Mutational trials of a minibinder against FliW

The target was flagellar assembly factor FliW: MILQTKHFGELNIDEGKVITFPEGIPGFPDHKRYVFIFDEEDENSPFCWLQSVDDGDIAFALVNPLKIYSDYSPEVDNEHTEALGEFSESDLIVYAIVVVPEDITQMTANLKAPIIINIKTKIGMQVIAQNEEYEVKHKIFNDLQEYASAKEGV

The starting design was a 92-residue minibinder: GKKKSGREYTKEELREVAKKMVDFIIEEKAKLDEKELIVSIYKTLKEVKEELGLKYEQIRRLFRELKEEAKKKDPKILAPIKLGYGIFMQSN

Modelled complex:
Amino acid sequence: MILQTKHFGELNIDEGKVITFPEGIPGFPDHKRYVFIFDEEDENSPFCWLQSVDDGDIAFALVNPLKIYSDYSPEVDNEHTEALGEFSESDLIVYAIVVVPEDITQMTANLKAPIIINIKTKIGMQVIAQNEEYEVKHKIFNDLQEYASAKEGV
Amino acid sequence: GKKKSGREYTKEELREVAKKMVDFIIEEKAKLDEKELIVSIYKTLKEVKEELGLKYEQIRRLFRELKEEAKKKDPKILAPIKLGYGIFMQSN
Repeated sequence: MILQTKHFGELNIDEGKVITFPEGIPGFPDHKRYVFIFDEEDENSPFCWLQSVDDGDIAFALVNPLKIYSDYSPEVDNEHTEALGEFSESDLIVYAIVVVPEDITQMTANLKAPIIINIKTKIGMQVIAQNEEYEVKHKIFNDLQEYASAKEGV
Repeated sequence: GKKKSGREYTKEELREVAKKMVDFIIEEKAKLDEKELIVSIYKTLKEVKEELGLKYEQIRRLFRELKEEAKKKDPKILAPIKLGYGIFMQSN
């Protein structure tokens, strides 16, 4: 399937790699089909992207918060995760949506409401962690800069 | 979203853009502290992306050309820039 996208140009979408979000992502309830975009040339980039298959203008920047914070452990109510289908912990991948404002030093990651994907069922959802310590607007710029520096070995 | 330009820029065209950006960044470095310079560089990259309508592959090439041109004039001017071009790929 060929998709014209705002950020990534023309994509040839592999239907077998489509992730379904049955409830969408908050703010985008009608956009339920997504693919991952990874940076193939900048191996030090902390970002990947979730590109809507239904609207080429819609994509979310993501980080894997476990790469930055090894103790990140969101606690999610099992009743809220039934839509993911059956899973063991090793079947789940976790991402946080990143928002980059005009002053990029104020960028945030939503550690309170991670994106969780079951890689066996290819179903994803955004869930609210029960952890009181996690923030919706967690300032992450400095930590990402440090992560990227360590990967480059400069 | 914005669908400003559909044309493909050559490597040579992007290199000329990068040369102008390096000159601007050097001028900004003389006026700004490091935090302010980081903001200015990313803002400039974003503005160029939007004005020229650059897509993923072209912004990648622009950033690569920017690094190469910066090395010729001030090899450390982009050292504070760690996150690359990926920050421009997000929804409203």

All structures and binding outcomes were computed predictions, and none was measured.

Trial 1 made p.Lys82Asp in helix 4 of the starting design, the first parent. Lys82 lay against target Gln145 and Ser149, and its backbone hydrogen-bonded to Gln145. Introducing the mutation was predicted to lower binding, and it was dropped. The variant could not be placed reliably on FliW. Aspartate is short, reverses the charge and is a poor helix former, any of which may have mattered.

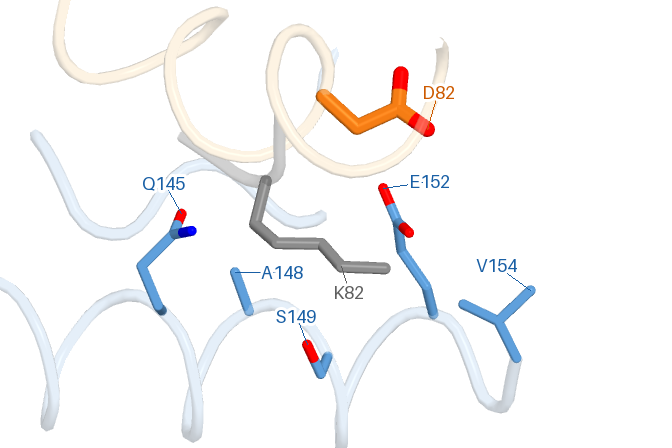
Position of p.Lys82Asp, with the old side chain in gray, the new one in orange, and target residues including Gln145, Ser149 and Glu152 in blue. Here and below, any dashes link polar atoms that lie close in one sampled model; the description keeps to bonds found in a majority of the models.

Trial 2 combined p.Gly84Asn and p.Ile87Ala, both in helix 4. Gly84 grazed target Asp42, while Ile87 rested on target Phe47 and Ile104. The variant was expected to bind less tightly than the parent and was discarded. No dependable complex emerged. Trimming isoleucine to a methyl group plausibly removed hydrophobic packing, although the asparagine could also have contributed.

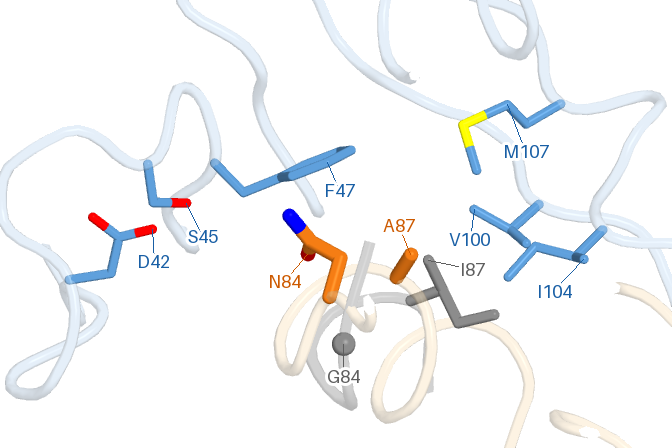
Positions of p.Ile87Ala and p.Gly84Asn, with target Asp42, Phe47, Ile104 and Met107.

Trial 3 paired p.Lys2Arg, in a loop, with p.Tyr85His, in helix 4. Lys2 had no persistent contact with FliW, whereas Tyr85 lay against target Asp39 and hydrogen-bonded to it. The substitutions reduced predicted affinity, so the parent was retained. The binding mode became uncertain. The shorter histidine may have failed to reach the aspartate, but its effect was not isolated.

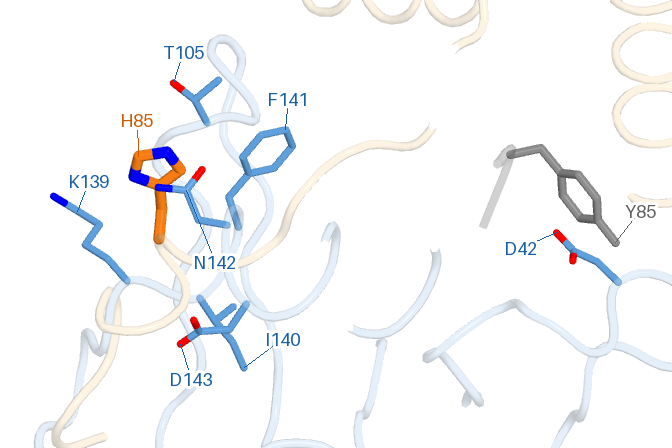
Position of p.Tyr85His, with target Asp42, Thr105, Phe141 and Asn142.

Trial 4 made p.Tyr56Val in helix 3 and p.Phe88His in helix 4. Tyr56 contacted target Phe8 and shared a backbone hydrogen bond with target His7, which binder Phe88 only brushed. According to the prediction, the pair probably impaired binding, and it was not kept. The model gave no trustworthy arrangement of the chains. Loss of aromatic surface beside the target's His7 and Phe8 loop was one possible cause.

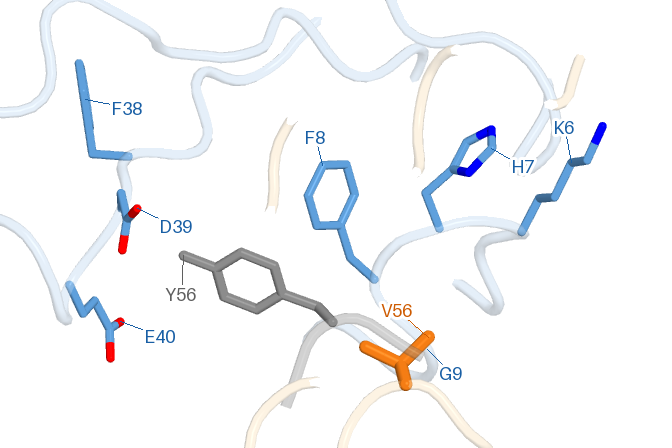
Position of p.Tyr56Val, with target Lys6, His7, Phe8 and Gly9.

Trial 5 combined p.Ser40Thr in helix 2 with p.Gln90Ala in helix 4. Ser40 made no lasting target contact. Gln90 lay against target Val100 and hydrogen-bonded to that residue's backbone, while its own backbone bonded to target His7. Introducing the pair was predicted to raise binding, and the variant became the parent. Thr40 remained unengaged, and Ala90 lightly touched target Phe47, Trp49, Ala61 and Val100. Binder Ser91 gained packing on target Val100, binder Lys82 shifted its packing from target Gln145 to Glu152, and binder Met89 lost a backbone hydrogen bond to target Trp49. This nonpolar patch may have suited a methyl group better than a polar amide, though neither mutation was tested alone.

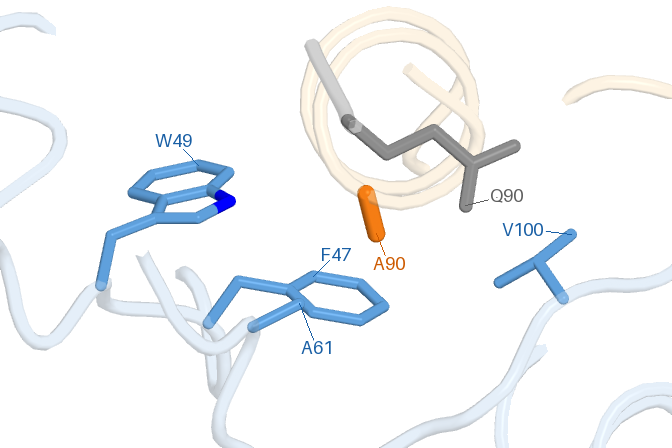
Position of p.Gln90Ala, with target Phe47, Trp49, Ala61 and Val100.

Trial 6 made p.Gly86Phe in helix 4, where the glycine had only glancing contact with target Phe47 and Trp49. The variant was expected to bind less tightly than the parent and was set aside. It had no well-defined bound position. Despite the aromatic neighbors, there may have been too little room for a ring without displacing the helix.

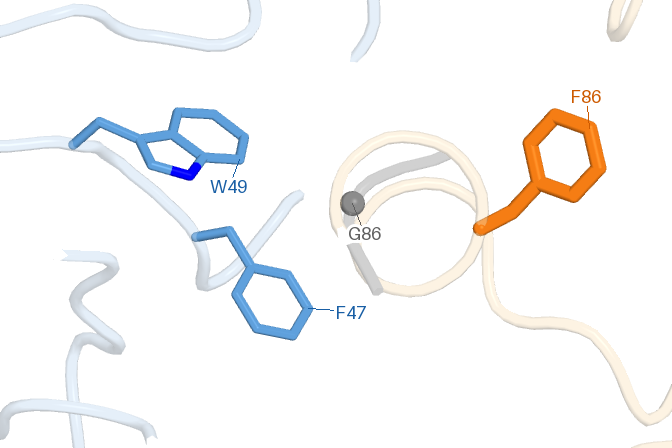
Position of p.Gly86Phe, with target Phe47 and Trp49.

Trial 7 paired p.Tyr42Trp, in helix 2, with p.Ile87Arg. Tyr42 leaned on target Ile104, and Ile87 in this parent sat among target Phe47, Ile104, Met107 and Phe141. The substitutions reduced computed affinity and were dropped. The complex was too uncertain to show new contacts. Burying a charge in that hydrophobic cluster was likely costly, and the larger tryptophan may have added strain.

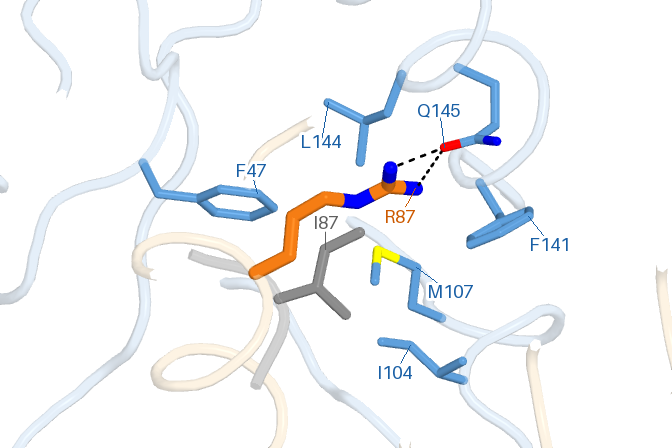
Position of p.Ile87Arg, with target Phe47, Ile104, Met107 and Phe141.

Trial 8 combined p.Arg64Trp, in helix 3, with p.Ile87Gly. Arg64 formed a salt bridge with target Glu41, and Ile87 occupied the target's hydrophobic cluster. In the model, the pair probably impaired binding, and the parent stood. No reliable placement was found. Tryptophan cannot form the salt bridge, and glycine both removes packing and tends to loosen a helix, so either could have been responsible.

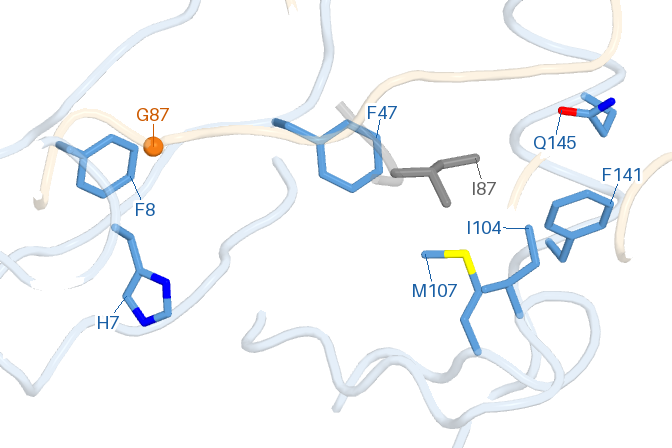
Position of p.Ile87Gly, with target Phe47, Ile104, Met107 and Phe141.

Trial 9 made p.Val39Phe in helix 2 together with p.Ala90Ser. Val39 skimmed target Asp103 and Thr105, and Ala90 lightly met target Phe47, Trp49, Ala61 and Val100. Introducing these mutations was predicted to lower binding, and neither was carried forward. The bound geometry was unresolved. A hydroxyl may have been unwelcome in the nonpolar patch, or the phenylalanine may have crowded the target surface near Thr105.

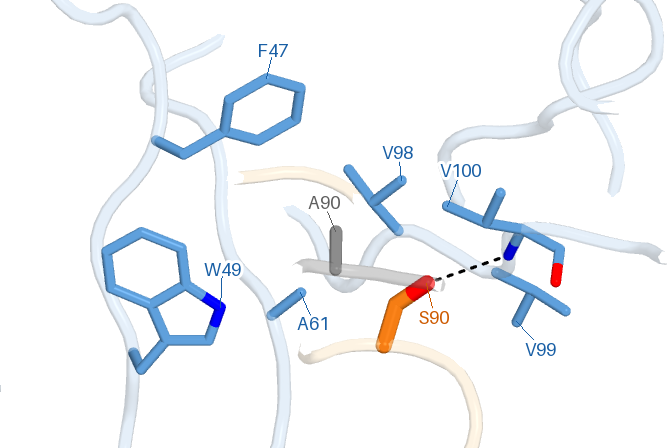
Position of p.Ala90Ser, with target Phe47, Trp49, Ala61 and Val100.

Trial 10 paired p.Arg64Glu with p.Ile87Lys, again replacing the salt-bridge partner of target Glu41 and the side chain lodged among target Phe47, Ile104, Met107 and Phe141. The variant was expected to bind less tightly than the parent and was discarded. It could not be positioned with confidence. Glutamate may have repelled target Glu41, while lysine would have carried a charge into nonpolar surroundings.

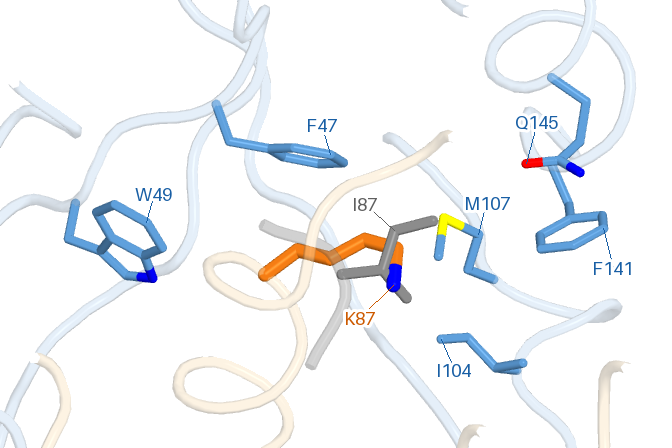
Position of p.Ile87Lys, with target Phe47, Ile104, Met107 and Phe141.

Trial 11 made p.Glu34Asp in helix 2, where the glutamate had no consistent contact with FliW. The substitution greatly enhanced predicted affinity, and the variant became the parent. Asp34 itself only grazed target Gln145, but new packing appeared along the helix, with binder Lys35, Ile38 and Val39 meeting target Phe141, Gln145 and Ile104, respectively. Binder Arg60 and Lys82 lost packing on target Glu41 and Ala148, respectively, and binder Pro80 lost a backbone hydrogen bond to target Gln145. Because the charge was unchanged, the shorter side chain may have acted indirectly, letting helix 2 settle against the target.

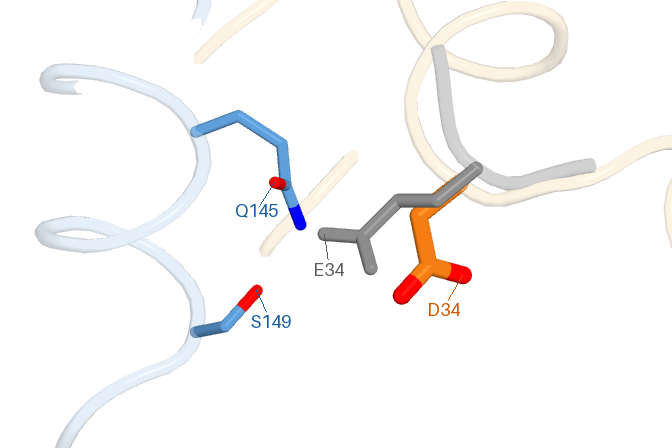
Position of p.Glu34Asp, with target Gln145 and Ser149.

Trial 12 combined p.Arg64Lys in helix 3 with p.Leu83Ile in helix 4. Arg64 both packed and formed a salt bridge with target Glu41, and Leu83 lay along a target helix at Leu144, Gln145 and Ala148. As modelled, the pair probably impaired binding, and it was not kept. Lys64 still touched Glu41 but lacked the salt bridge, and Ile83 retained only Ala148. Binder Asp34, Val39 and Ala79 gained packing on target Gln145, Phe141 and Ala148, respectively, which apparently did not compensate. Reach and shape seemed to matter even when charge and hydrophobicity were conserved.

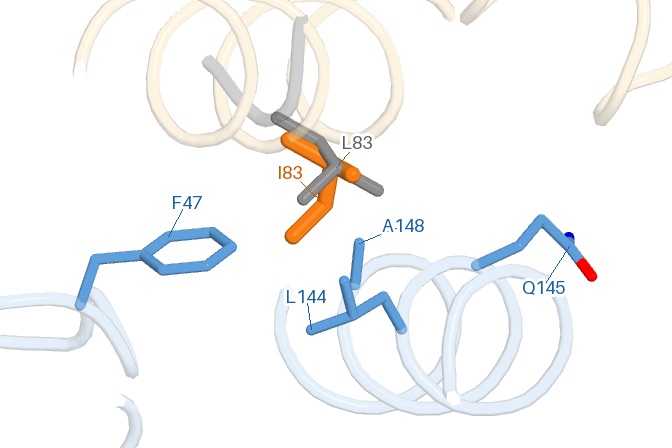
Position of p.Leu83Ile, with target Phe47, Leu144, Gln145 and Ala148.

Trial 13 made p.Glu57Met in helix 3 and p.Pro80Ser in helix 4. Neither original residue held a stable target contact in this parent. Introducing the pair was predicted to raise binding, and both mutations were carried forward. The new residues also stayed unengaged, while binder Arg60 regained packing on target Glu41 and binder Lys67 lost a salt bridge to it. These contacts did not explain the gain. Replacing a helical proline, or removing a negative charge from a helix facing an acidic loop, might have helped indirectly.

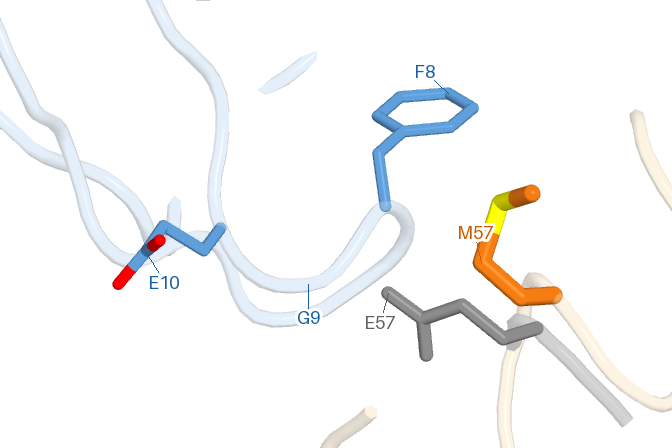
Position of p.Glu57Met, with target Phe8, Gly9 and Glu10.

Trial 14 paired p.Lys82Arg with p.Ile87Gln. Lys82 lay against target Asp42 and Glu152, forming a salt bridge with the latter, and Ile87 contacted target Phe47, Val100, Ile104, Met107 and Phe141. The variant was expected to bind far less tightly than the parent and was dropped. Arg82 formed salt bridges with both acidic residues, and Gln87 kept the isoleucine's neighbors except Val100. A polar amide in a hydrophobic site was the likelier liability, in keeping with the other replacements of Ile87, although each came with a second mutation.

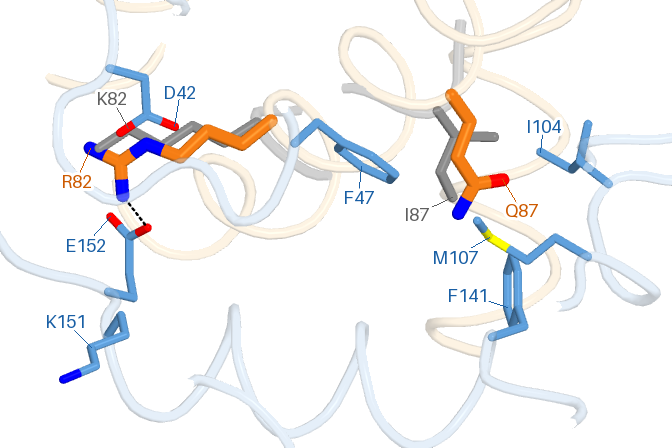
Positions of p.Ile87Gln and p.Lys82Arg, with target Asp42, Phe47, Ile104, Met107, Phe141 and Glu152.

Trial 15 combined p.Arg60Met, in helix 3, with p.Ala90Leu. Arg60 packed and formed salt bridges with target Glu40 and Glu41, and Ala90 rested on target Phe47. The substitutions were roughly neutral for predicted affinity, and the parent was retained. Met60 kept only packing on Glu41, whereas Leu90 spread across target Phe47, Trp49, Ala61 and Val100. Binder Lys67 recovered its salt bridge to target Glu41, binder Leu83 reached target Phe47, and binder Met89 lost the backbone hydrogen bond to target Trp49 present in this parent. Fuller nonpolar packing may have offset the lost Arg60 salt bridges, or both changes may have mattered little.

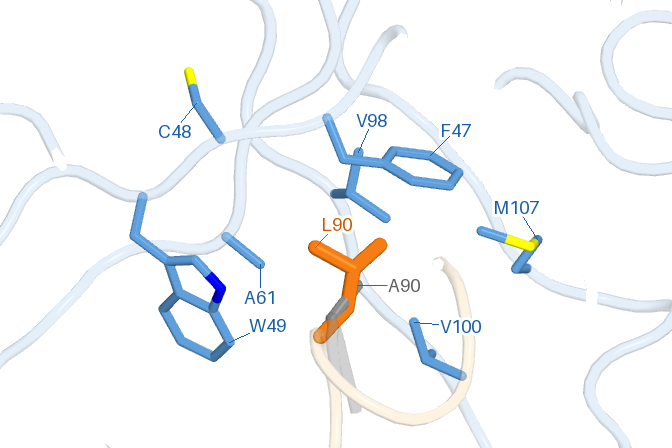
Position of p.Ala90Leu, with target Phe47, Trp49, Ala61 and Val100.

Trial 16 made p.Tyr56Trp and p.Gly86Tyr. Tyr56 lay against target Phe8, and Gly86 just brushed target Phe47. By the computed result, the pair probably impaired binding, and it was set aside. Trp56 stayed on Phe8, while Tyr86 hydrogen-bonded to target Asp42 and contacted Asp42, Ser45, Pro46 and Phe47. Binder Tyr85 also re-engaged target Asp39. However, binder Arg60 lost its salt bridge to target Glu40 and its packing on Glu41, and binder Lys82 no longer lay against target Asp42. As suspected for phenylalanine, a ring at position 86 may have disturbed the surrounding interface, though the tryptophan could have shared the blame.

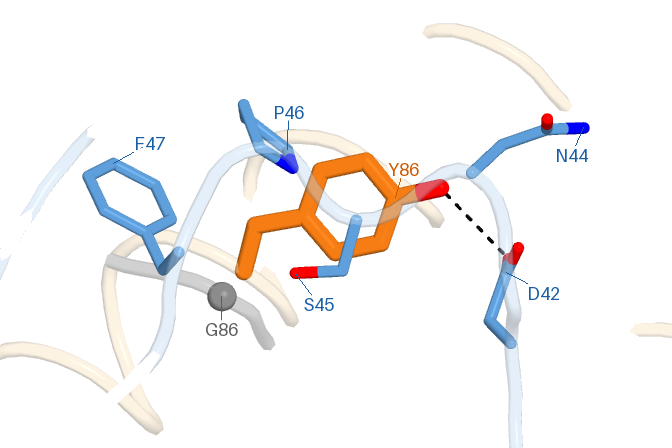
Position of p.Gly86Tyr, with target Asp42, Ser45, Pro46 and Phe47.

Trial 17 paired p.Tyr56Phe with p.Arg60His. Tyr56 contacted target Phe8, and Arg60 formed salt bridges with target Glu40 and Glu41. The substitutions sharply reduced predicted affinity and were discarded. Phe56 lay against target His7 instead, and His60 touched Glu41 with neither salt bridge. Binder Phe63 lost its packing on target Glu41, while binder Lys67 gained a salt bridge to it. The short, mostly uncharged histidine was probably a poor partner for the acidic loop. Yet trial 15 had lost the same bridges without a net penalty, so either Leu90 had compensated there, or the shift at position 56 or histidine's own shape may have mattered here.

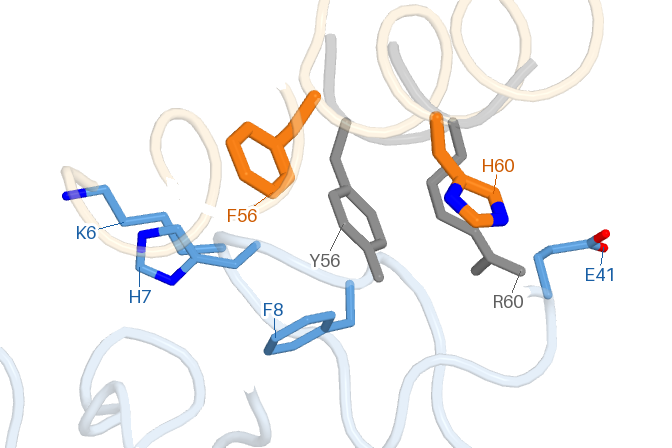
Positions of p.Tyr56Phe and p.Arg60His, with target Lys6, His7, Phe8 and Glu41.

The best design overall came from trial 13 and carried p.Glu34Asp, p.Ser40Thr, p.Glu57Met, p.Pro80Ser and p.Gln90Ala. Its interface was modelled with confidence, and its predicted binding was far better than that of the starting design.

Its sequence was: GKKKSGREYTKEELREVAKKMVDFIIEEKAKLDDKELIVTIYKTLKEVKEELGLKYMQIRRLFRELKEEAKKKDPKILASIKLGYGIFMASN

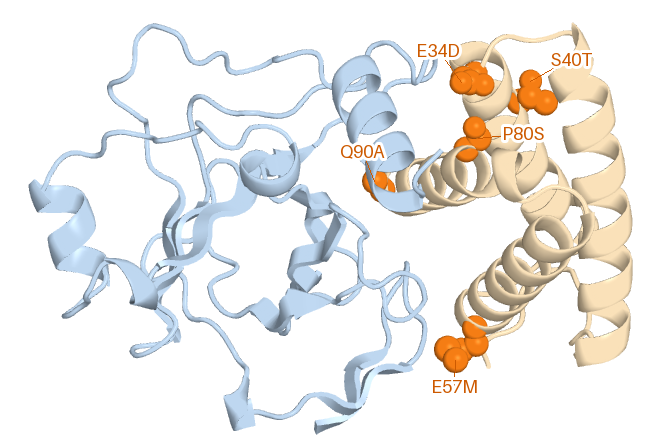
The whole final complex, with FliW in pale blue, the binder in pale orange, and side chains that differ from the start as orange spheres.

Taken together, the predictions favored a nonpolar center on binder helix 4. Ile87 sat among target Phe47, Val100, Ile104, Met107 and Phe141, Leu83 lay along target Leu144, Gln145 and Ala148, and Met89 met target Trp49. Position 90 suited alanine beside target Phe47 and appeared to tolerate leucine. On helix 2, the short Asp34 gave the only gain traceable to a single mutation, accompanied by packing of Lys35, Ile38 and Val39 on target Phe141, Gln145 and Ile104. Around this center, the models favored binder Tyr42 against target Ile104, Tyr56 against target Phe8, and long basic side chains opposite acidic ones: Arg60 at target Glu40 and Glu41, Arg64 at target Glu41, and Lys82 at target Glu152.

The predictions most directly disfavored aspartate at binder position 82 and a bulky ring in place of Gly86. With less certainty, because the mutations came in pairs, they also argued against small, polar or charged residues at position 87, isoleucine at 83, serine at 90, histidine at 60, and replacement of Tyr56 or Arg64.